# Reading the interface between a nanobody and a VapC ribonuclease

Target, bacterial ribonuclease VapC: MNKRILVDTSIWVEYFNRPESEYAQRLAEFLEMEAVCVTGIILAELLQGAKTDAEFELLRKNLKVLPLLKESEKTWEKVGKLSFELQRKGTVIPLTDCLIAVLAQENNCQVFTLHNHFTHVPQLEII

Starting nanobody: QVQLQESGGGLVQAGGSLRLSCAASGSFFSRLSLGWYRQAPGKEREQVAGIRRNGRTNYADSVKGRFTISRDNDTVYLQMNSLKPEDTAVYYCAAGLLYIGPSRLVPSYWGQGTQVTVSS

Structure prediction before any mutation:
């Protein structure tokens, strides 16, 4: 089975708003390959952006078909440790991005993102 | 809300052609994935053809080589050639955000349908 790709909110926004962009076309290819997964926090961020009940239900129905990566108690401890260690090195990354990074590490996923923050996370494949 | 408006249905003799159109309006998103479905009396609705936002297409085996799907922004067309009596059905336009895998539109909005009748 091919390595899965965890697509963060920044890429999803490109897909919806700029469907002709290189980023949107790459996501479409990954969806066709059935390689794309999501996390609970990414789902929440996308749903939060809906402006009507109809838009909310459209997003929910479509994103629900994607595999969801789940956190455990150990996941949360790793998130805290990552954030703590980065802060001690002078780097502040949102806790939600730390969660995404840790879930990608736990599941051996590549991360598809527009955010430079992820380059600070060790042993993370960014595409 | 997305609204879908089909047109172009009608009565045609076997071997003839029809072109269906569907315009999508009122979308939260600037572009949608689109598809055509049909439902014959007493049968379940089935996908006939789909077109992704990137232009890639898929077809049901029963229509491949005879039907062509195309799009212009959020308007989708179905060119139907070499029509057979078994193509008789109500044809529905559908729209959604995602295509998953090689052929599956996640259909979120439906049009009202347009009748296509192919006589012997």

The site is mostly helical. Target Trp12, Tyr15, Phe16, Leu31, Leu58, Leu59 and Val65 offer hydrophobic surface, Asn62 offers hydrogen bonds, and Glu32, Glu34 and Glu55 add negative charge. The nanobody approaches mainly with CDR3, supported by Phe28 and Phe29 in CDR1 and Arg53 and Arg56 in CDR2. Numbering is sequential along each chain and follows no antibody scheme.

Every structure and effect here comes from a prediction model, and no binding was measured. Each mutant is built on and compared with the best design so far, called the reference. Mutations are always in the binder.

## Val106 to Ala

Val106 to Ala is predicted to be strongly deleterious. The valine lies in CDR3 against target Asn62 and Val65, and with alanine the model cannot place the binder reliably. That leaves no new contacts to inspect, but a lone methyl probably covers too little of this helix face.

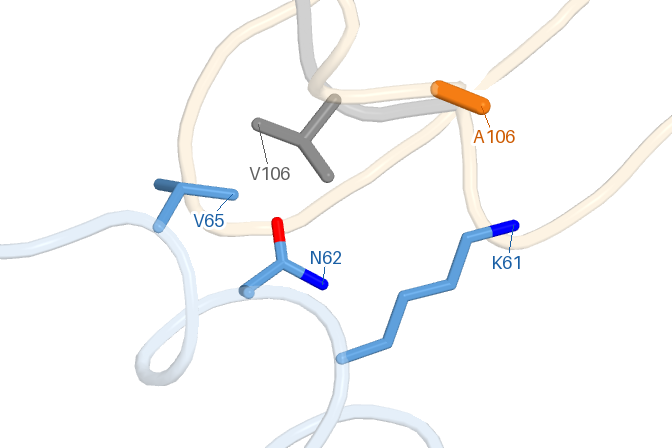
Val106 to Ala, overlaid on the earlier pose near target Lys61, Asn62 and Val65, with the old side chain gray, the new one orange and target residues blue. Throughout, dashed lines are the polar contacts of just the one model drawn; the text goes by what most predictions agree on, which may be fewer bonds.

## Leu98 to Phe, Gly101 to Ala, Ser108 to Pro

The mutant with Leu98 to Phe, Gly101 to Ala and Ser108 to Pro underperforms in silico. Phe98 keeps leucine's packing on target Trp12, Tyr15 and Asn62 and adds Leu31, Leu63, Val65 and Leu66, though the backbone hydrogen bond to Asn62 goes.

Ala101 loses glycine's backbone bond to target Leu31. Pro108 rests on target Lys61 and Asn62 but lacks serine's hydrogen bond, and binder Val106 comes off the target. These losses may outweigh the extra packing, and the starting design remains the reference.

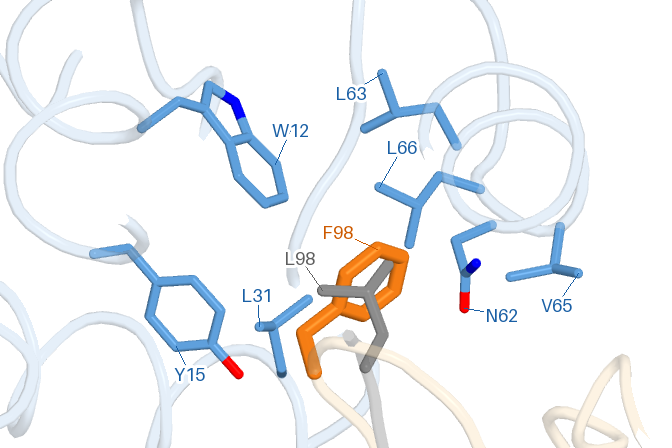
Leu98 to Phe among target Trp12, Tyr15, Leu31, Asn62, Leu63, Val65 and Leu66.

## Phe28 to Asn, Leu98 to Phe, Ile100 to Leu

Combining Phe28 to Asn, Leu98 to Phe and Ile100 to Leu outperforms the reference in silico by a wide margin. Phe28 only leaned on target Glu55, whereas Asn28 also hydrogen-bonds to it, as an amide can with a carboxylate. Phe98 again gives up the backbone bond to target Asn62 while extending its packing to Leu31 and Leu66. Position 100 moves from target Val65 to Glu34, and binder Gly101 gains a backbone bond to target Glu32.

Fuller hydrophobic coverage with the polar contacts largely intact is a plausible explanation, though no single mutation can be credited. All three carry forward.

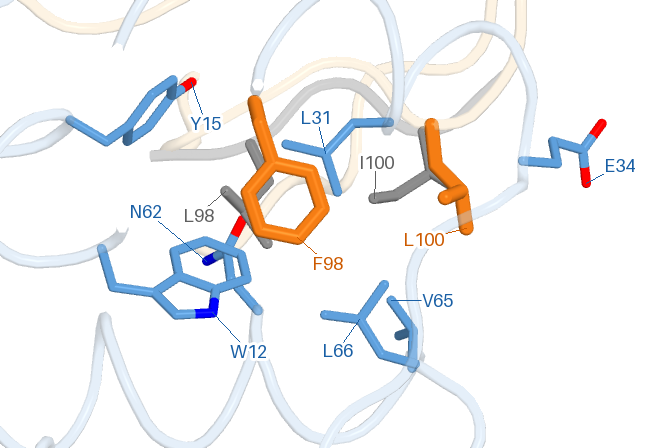
Leu98 to Phe and Ile100 to Leu, with target Trp12, Tyr15, Leu31, Glu34, Val65 and Leu66.

## Leu100 to Arg, Arg104 to His, Ser108 to Lys

Leu100 to Arg, Arg104 to His and Ser108 to Lys are together predicted to be highly deleterious, and no dependable complex emerges. In the reference, Leu100 contacts target Glu34, Arg104 grazes Val65, and Ser108 hydrogen-bonds to Asn62. Arginine near a glutamate looks attractive, but that spot also borders hydrophobic residues, and a lysine at 108 might be repelled by target Lys61. The culprit cannot be singled out.

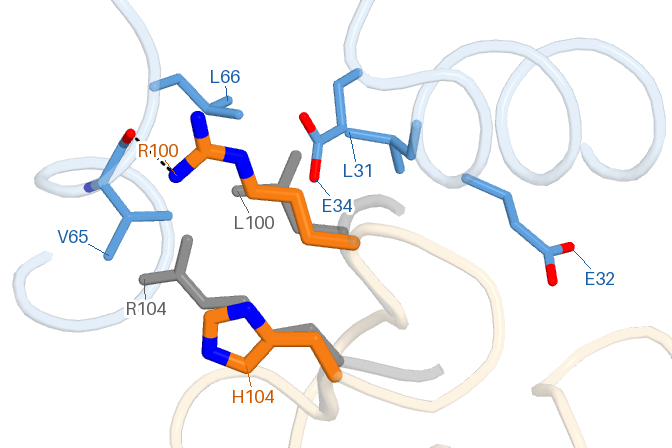
Leu100 to Arg and Arg104 to His near target Leu31, Glu32, Glu34, Val65 and Leu66.

## Phe98 to Ser, Leu100 to Arg, Tyr109 to Phe

With Phe98 to Ser, Leu100 to Arg and Tyr109 to Phe, the mutant underperforms badly in silico. Its placement is uncertain, so only the old contacts guide us. Serine is too small and polar to stand in for a ring spanning target Trp12 to Leu66, making it a likely suspect. Arg100 again replaces the leucine beside target Glu34, while Phe109 retains the ring that lay on target Leu58.

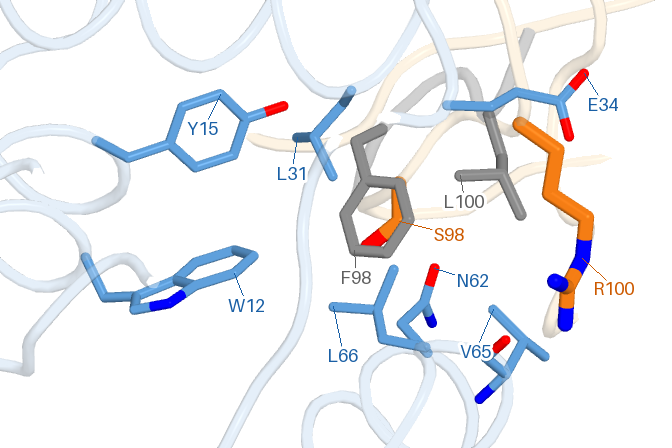
Phe98 to Ser and Leu100 to Arg, overlaid on the earlier pose with target Trp12, Tyr15, Leu31, Glu34 and Leu66.

## Arg52 to Tyr, Arg56 to Tyr, Leu100 to Asn

A large deleterious effect is predicted for Arg52 to Tyr, Arg56 to Tyr and Leu100 to Asn. Both CDR2 arginines form salt bridges with target Glu32 in the reference, which neutral tyrosines cannot do. Asn100 also removes hydrophobic bulk beside target Glu34. The model finds no trustworthy arrangement, so lost charge pairing is only a reasonable guess at the cause.

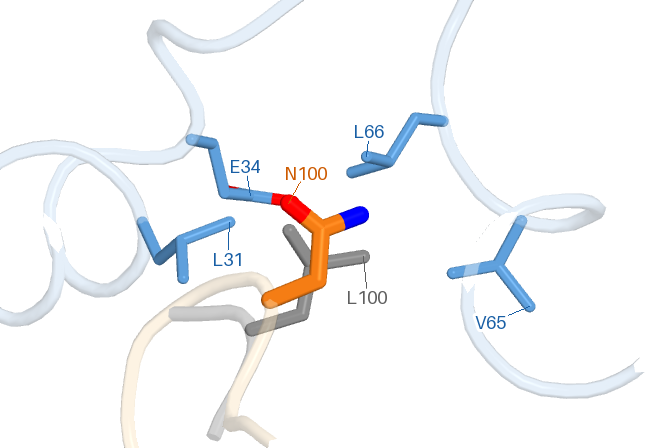
Leu100 to Asn near target Leu31, Glu34, Val65 and Leu66.

## Tyr99 to Leu, Gly101 to Ala

Tyr99 to Leu plus Gly101 to Ala heavily underperforms in silico, leaving the binding mode unresolved. Tyr99 only brushes target Leu31 and Glu32, but Gly101 makes backbone hydrogen bonds to both. Glycine permits backbone angles that alanine disfavors, so the loop may need it here. Losing the aromatic ring could matter too.

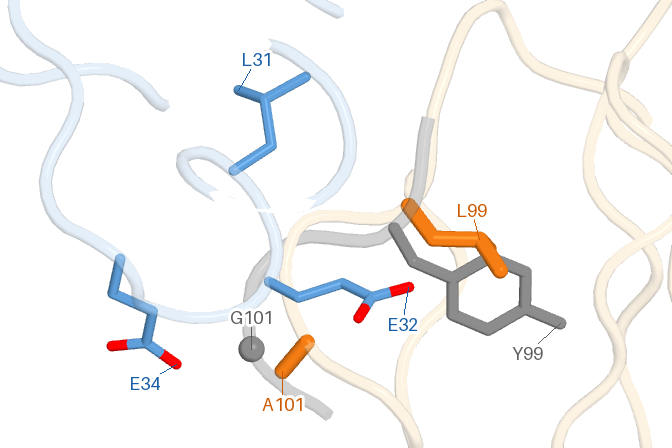
Gly101 to Ala and Tyr99 to Leu beside target Leu31, Glu32 and Glu34.

## Tyr99 to Phe, Leu100 to Ile

Tyr99 to Phe with Leu100 to Ile is predicted to be neutral. Phe99 skims target Leu31 and Glu32 as tyrosine did. Ile100 turns from target Glu34 toward Val65 and Leu66, and binder Phe98 picks up target Leu63. Both swaps may be tolerated, or their effects may cancel. Neither is kept.

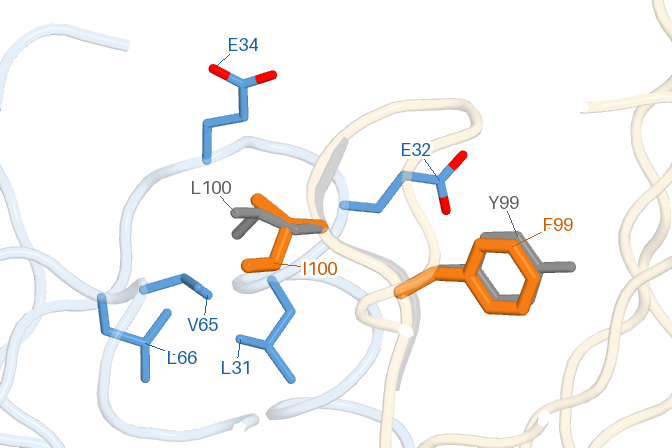
Leu100 to Ile and Tyr99 to Phe with target Leu31, Glu32, Glu34, Val65 and Leu66.

## Val106 to Ala

On the current reference, Val106 to Ala again underperforms severely in silico. Valine still sits against target Asn62 and Val65, and the alanine mutant again has no credible docked structure. The same result in two backgrounds suggests that this modest hydrophobic contact matters, perhaps also by steadying CDR3.

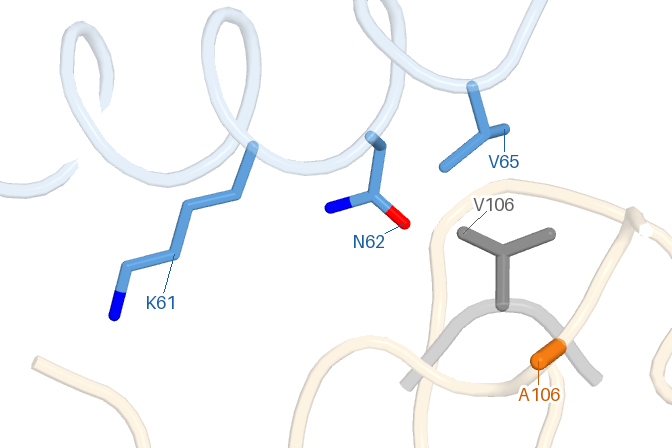
Val106 to Ala beside target Lys61, Asn62 and Val65.

## Leu97 to Glu

The single mutation Leu97 to Glu is predicted to be very deleterious. Leucine nestles among target Phe16, Leu58, Leu59 and Asn62, with backbone hydrogen bonds to Tyr15 and Asn62. Glutamate keeps those bonds but loses Leu59, and binder Phe29 pulls away from target Glu55 and Leu58.

New contacts from binder Arg31 to target Phe16 and binder Leu32 to target Leu58 do not make up for it. The likely cost is stripping water from a carboxylate in a hydrophobic patch.

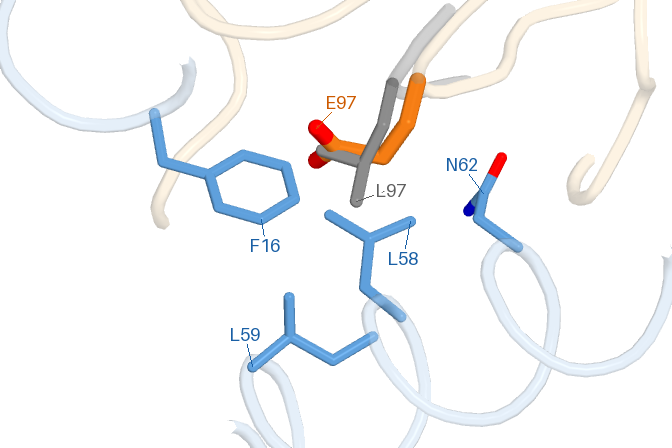
Leu97 to Glu among target Phe16, Leu58, Leu59 and Asn62.

## Phe98 to Val

Phe98 to Val greatly underperforms the reference in silico. Valine still touches target Tyr15, Leu31 and Asn62, and even restores the backbone bond to Asn62, but it falls short of Trp12 and Leu66. Being hydrophobic is apparently not enough at this position: the side chain also needs reach.

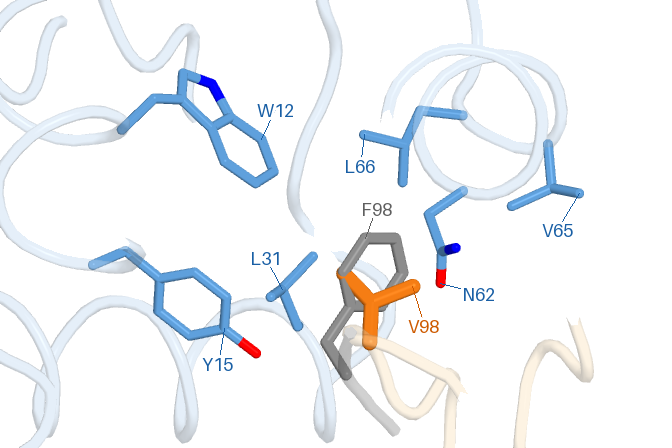
Phe98 to Val with target Trp12, Tyr15, Leu31, Asn62, Val65 and Leu66.

## Phe29 to Asp, Leu97 to Ala, Gly101 to Lys

The set of Phe29 to Asp, Leu97 to Ala and Gly101 to Lys is predicted to be severely deleterious, with no convincing fit to the target. Phe29 and Leu97 jointly cover target Phe16 and Leu58, and both lose their hydrophobic bulk. Asp29 would also put negative charge near target Glu55, while Lys101 replaces the glycine bonded to target Leu31 and Glu32. Any of these could be responsible.

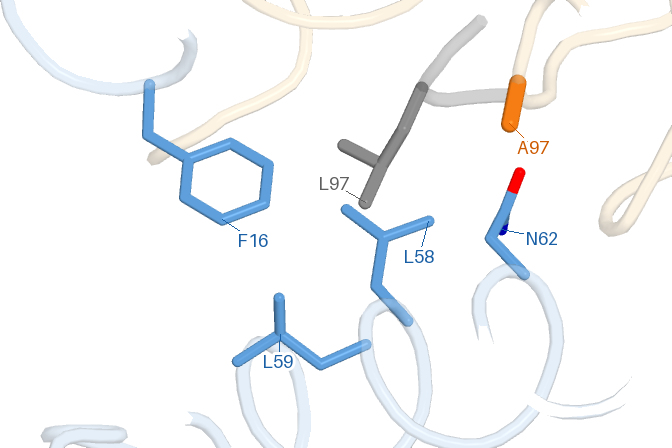
Leu97 to Ala, overlaid on the earlier pose with target Phe16, Leu58, Leu59 and Asn62.

## Leu34 to Met, Pro107 to Ala

Leu34 to Met with Pro107 to Ala is predicted to be beneficial. Neither position holds a steady contact with the target, before or after. Elsewhere, binder Arg104 gains a salt bridge to target Glu34, while Phe98 leaves target Tyr15 and Gly101 loses its bond to target Leu31.

The contacts do not clearly explain the gain, though freeing CDR3 from a proline or repacking beneath the loops could act indirectly. This mutant becomes the reference.

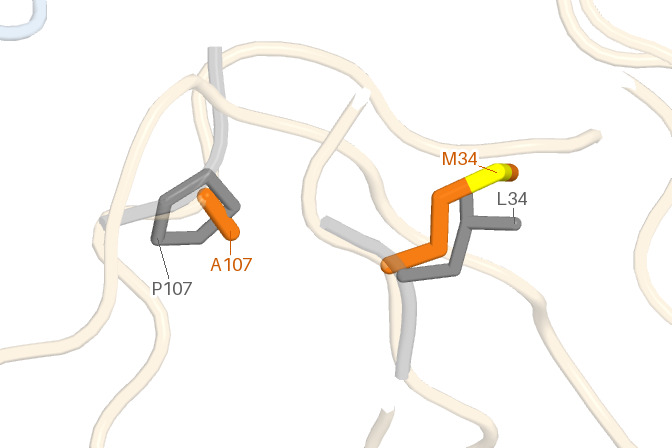
Pro107 to Ala and Leu34 to Met, with no target residue close enough to draw.

## Ser33 to Thr, Asn54 to Pro

Ser33 to Thr and Asn54 to Pro together underperform in silico. Position 33 stays at the fringe of target Tyr15, while Pro54 gives up asparagine's faint contact with target Pro19, Gln25 and Ala28. Next door, binder Arg53 loses its packing on target Tyr15 and its hydrogen bonds to the backbone of Tyr15 and Phe16, pairing with Glu32 instead. Proline may reshape CDR2, and the new salt bridge seems a poor trade.

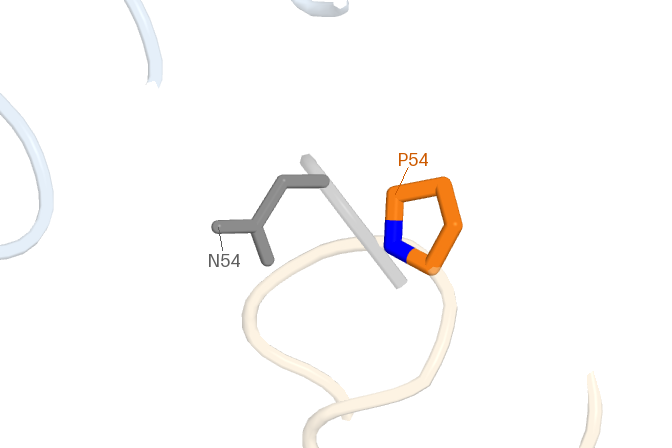
Asn54 to Pro, with the old binder overlaid on the new pose and no target residue close enough to draw.

## Leu97 to Tyr, Phe98 to Val, Leu100 to Ile

For Leu97 to Tyr, Phe98 to Val and Leu100 to Ile, the predicted effect is strongly deleterious. Tyr97 keeps target Phe16 and Leu58 but loses Leu59 and Asn62, suggesting that a ring fits poorly in leucine's place. Val98 no longer reaches target Trp12, Val65 or Leu66, echoing its behavior alone. Ile100 shifts from target Leu31 to Glu34 and Val65, and binder Arg104 loses its salt bridge.

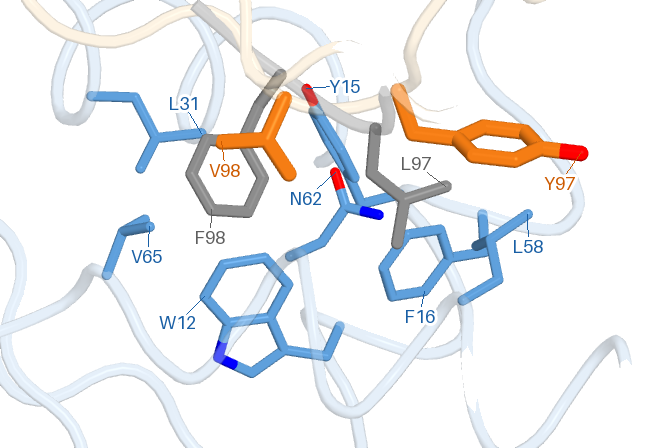
Leu97 to Tyr and Phe98 to Val with target Trp12, Tyr15, Phe16, Leu31, Leu58, Asn62 and Val65.

## Tyr99 to Phe

On its own, Tyr99 to Phe outperforms the reference in silico and is kept. Tyrosine lay against target Glu32, whereas phenylalanine only grazes Leu31 and Glu32. Further away, binder Val2 meets target Leu58 and binder Arg31 meets target Glu20. The local contacts offer no clear reason for the improvement. The earlier neutral result came with Ile100 and a different background, so context may matter.

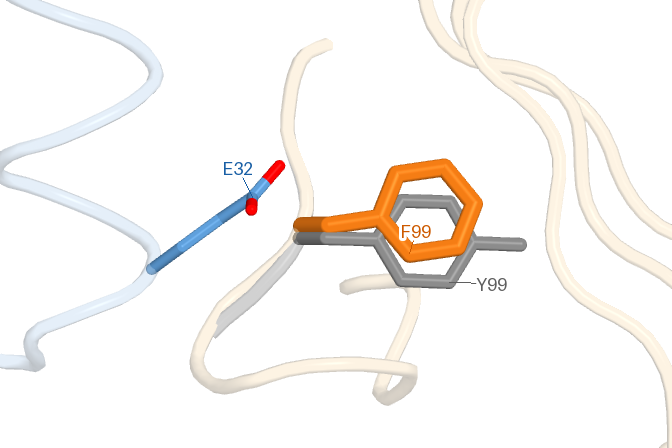
Tyr99 to Phe beside target Glu32.

## What this target wants from a binder

The best design overall far outperforms the start in silico and has a confidently predicted interface. It carries Phe28 to Asn, Leu34 to Met, Leu98 to Phe, Tyr99 to Phe, Ile100 to Leu and Pro107 to Ala.

Final nanobody: QVQLQESGGGLVQAGGSLRLSCAASGSNFSRLSMGWYRQAPGKEREQVAGIRRNGRTNYADSVKGRFTISRDNDTVYLQMNSLKPEDTAVYYCAAGLFFLGPSRLVASYWGQGTQVTVSS

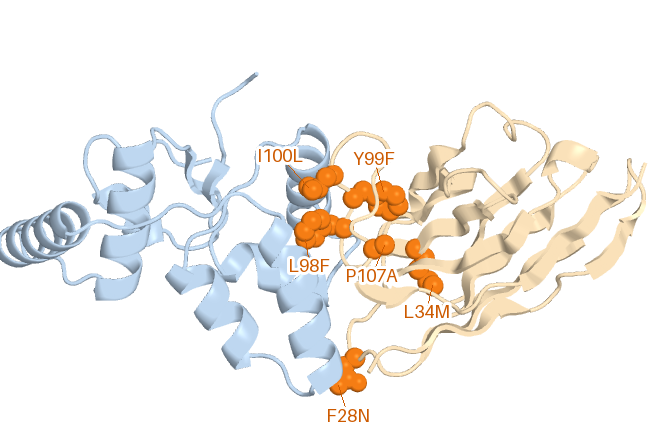
The final complex, with the target pale blue, the binder pale orange and side chains that differ from the start as orange spheres.

The predictions favor a hydrophobic center. Binder Leu97 and Phe29 cover target Phe16, Leu58 and Leu59, a large ring at 98 reaches from target Trp12 to Leu66, and Val106 lies over target Asn62 and Val65. Single mutations give the firmest warnings: avoid glutamate at 97, valine at 98 and alanine at 106.

Around that center, the models favor binder Arg52 and Arg56 paired with target Glu32, Arg104 with Glu34, and Arg31 with Glu20. Binder Arg53 hydrogen-bonds to the target backbone at Tyr15 and Phe16, and Ser108 to Asn62. They also favor phenylalanine at 99, an aliphatic residue at 100 and glycine at 101. Polar residues at 100, side chains at 101 and proline at 54 appear only in underperforming combinations, so the case against each is less certain.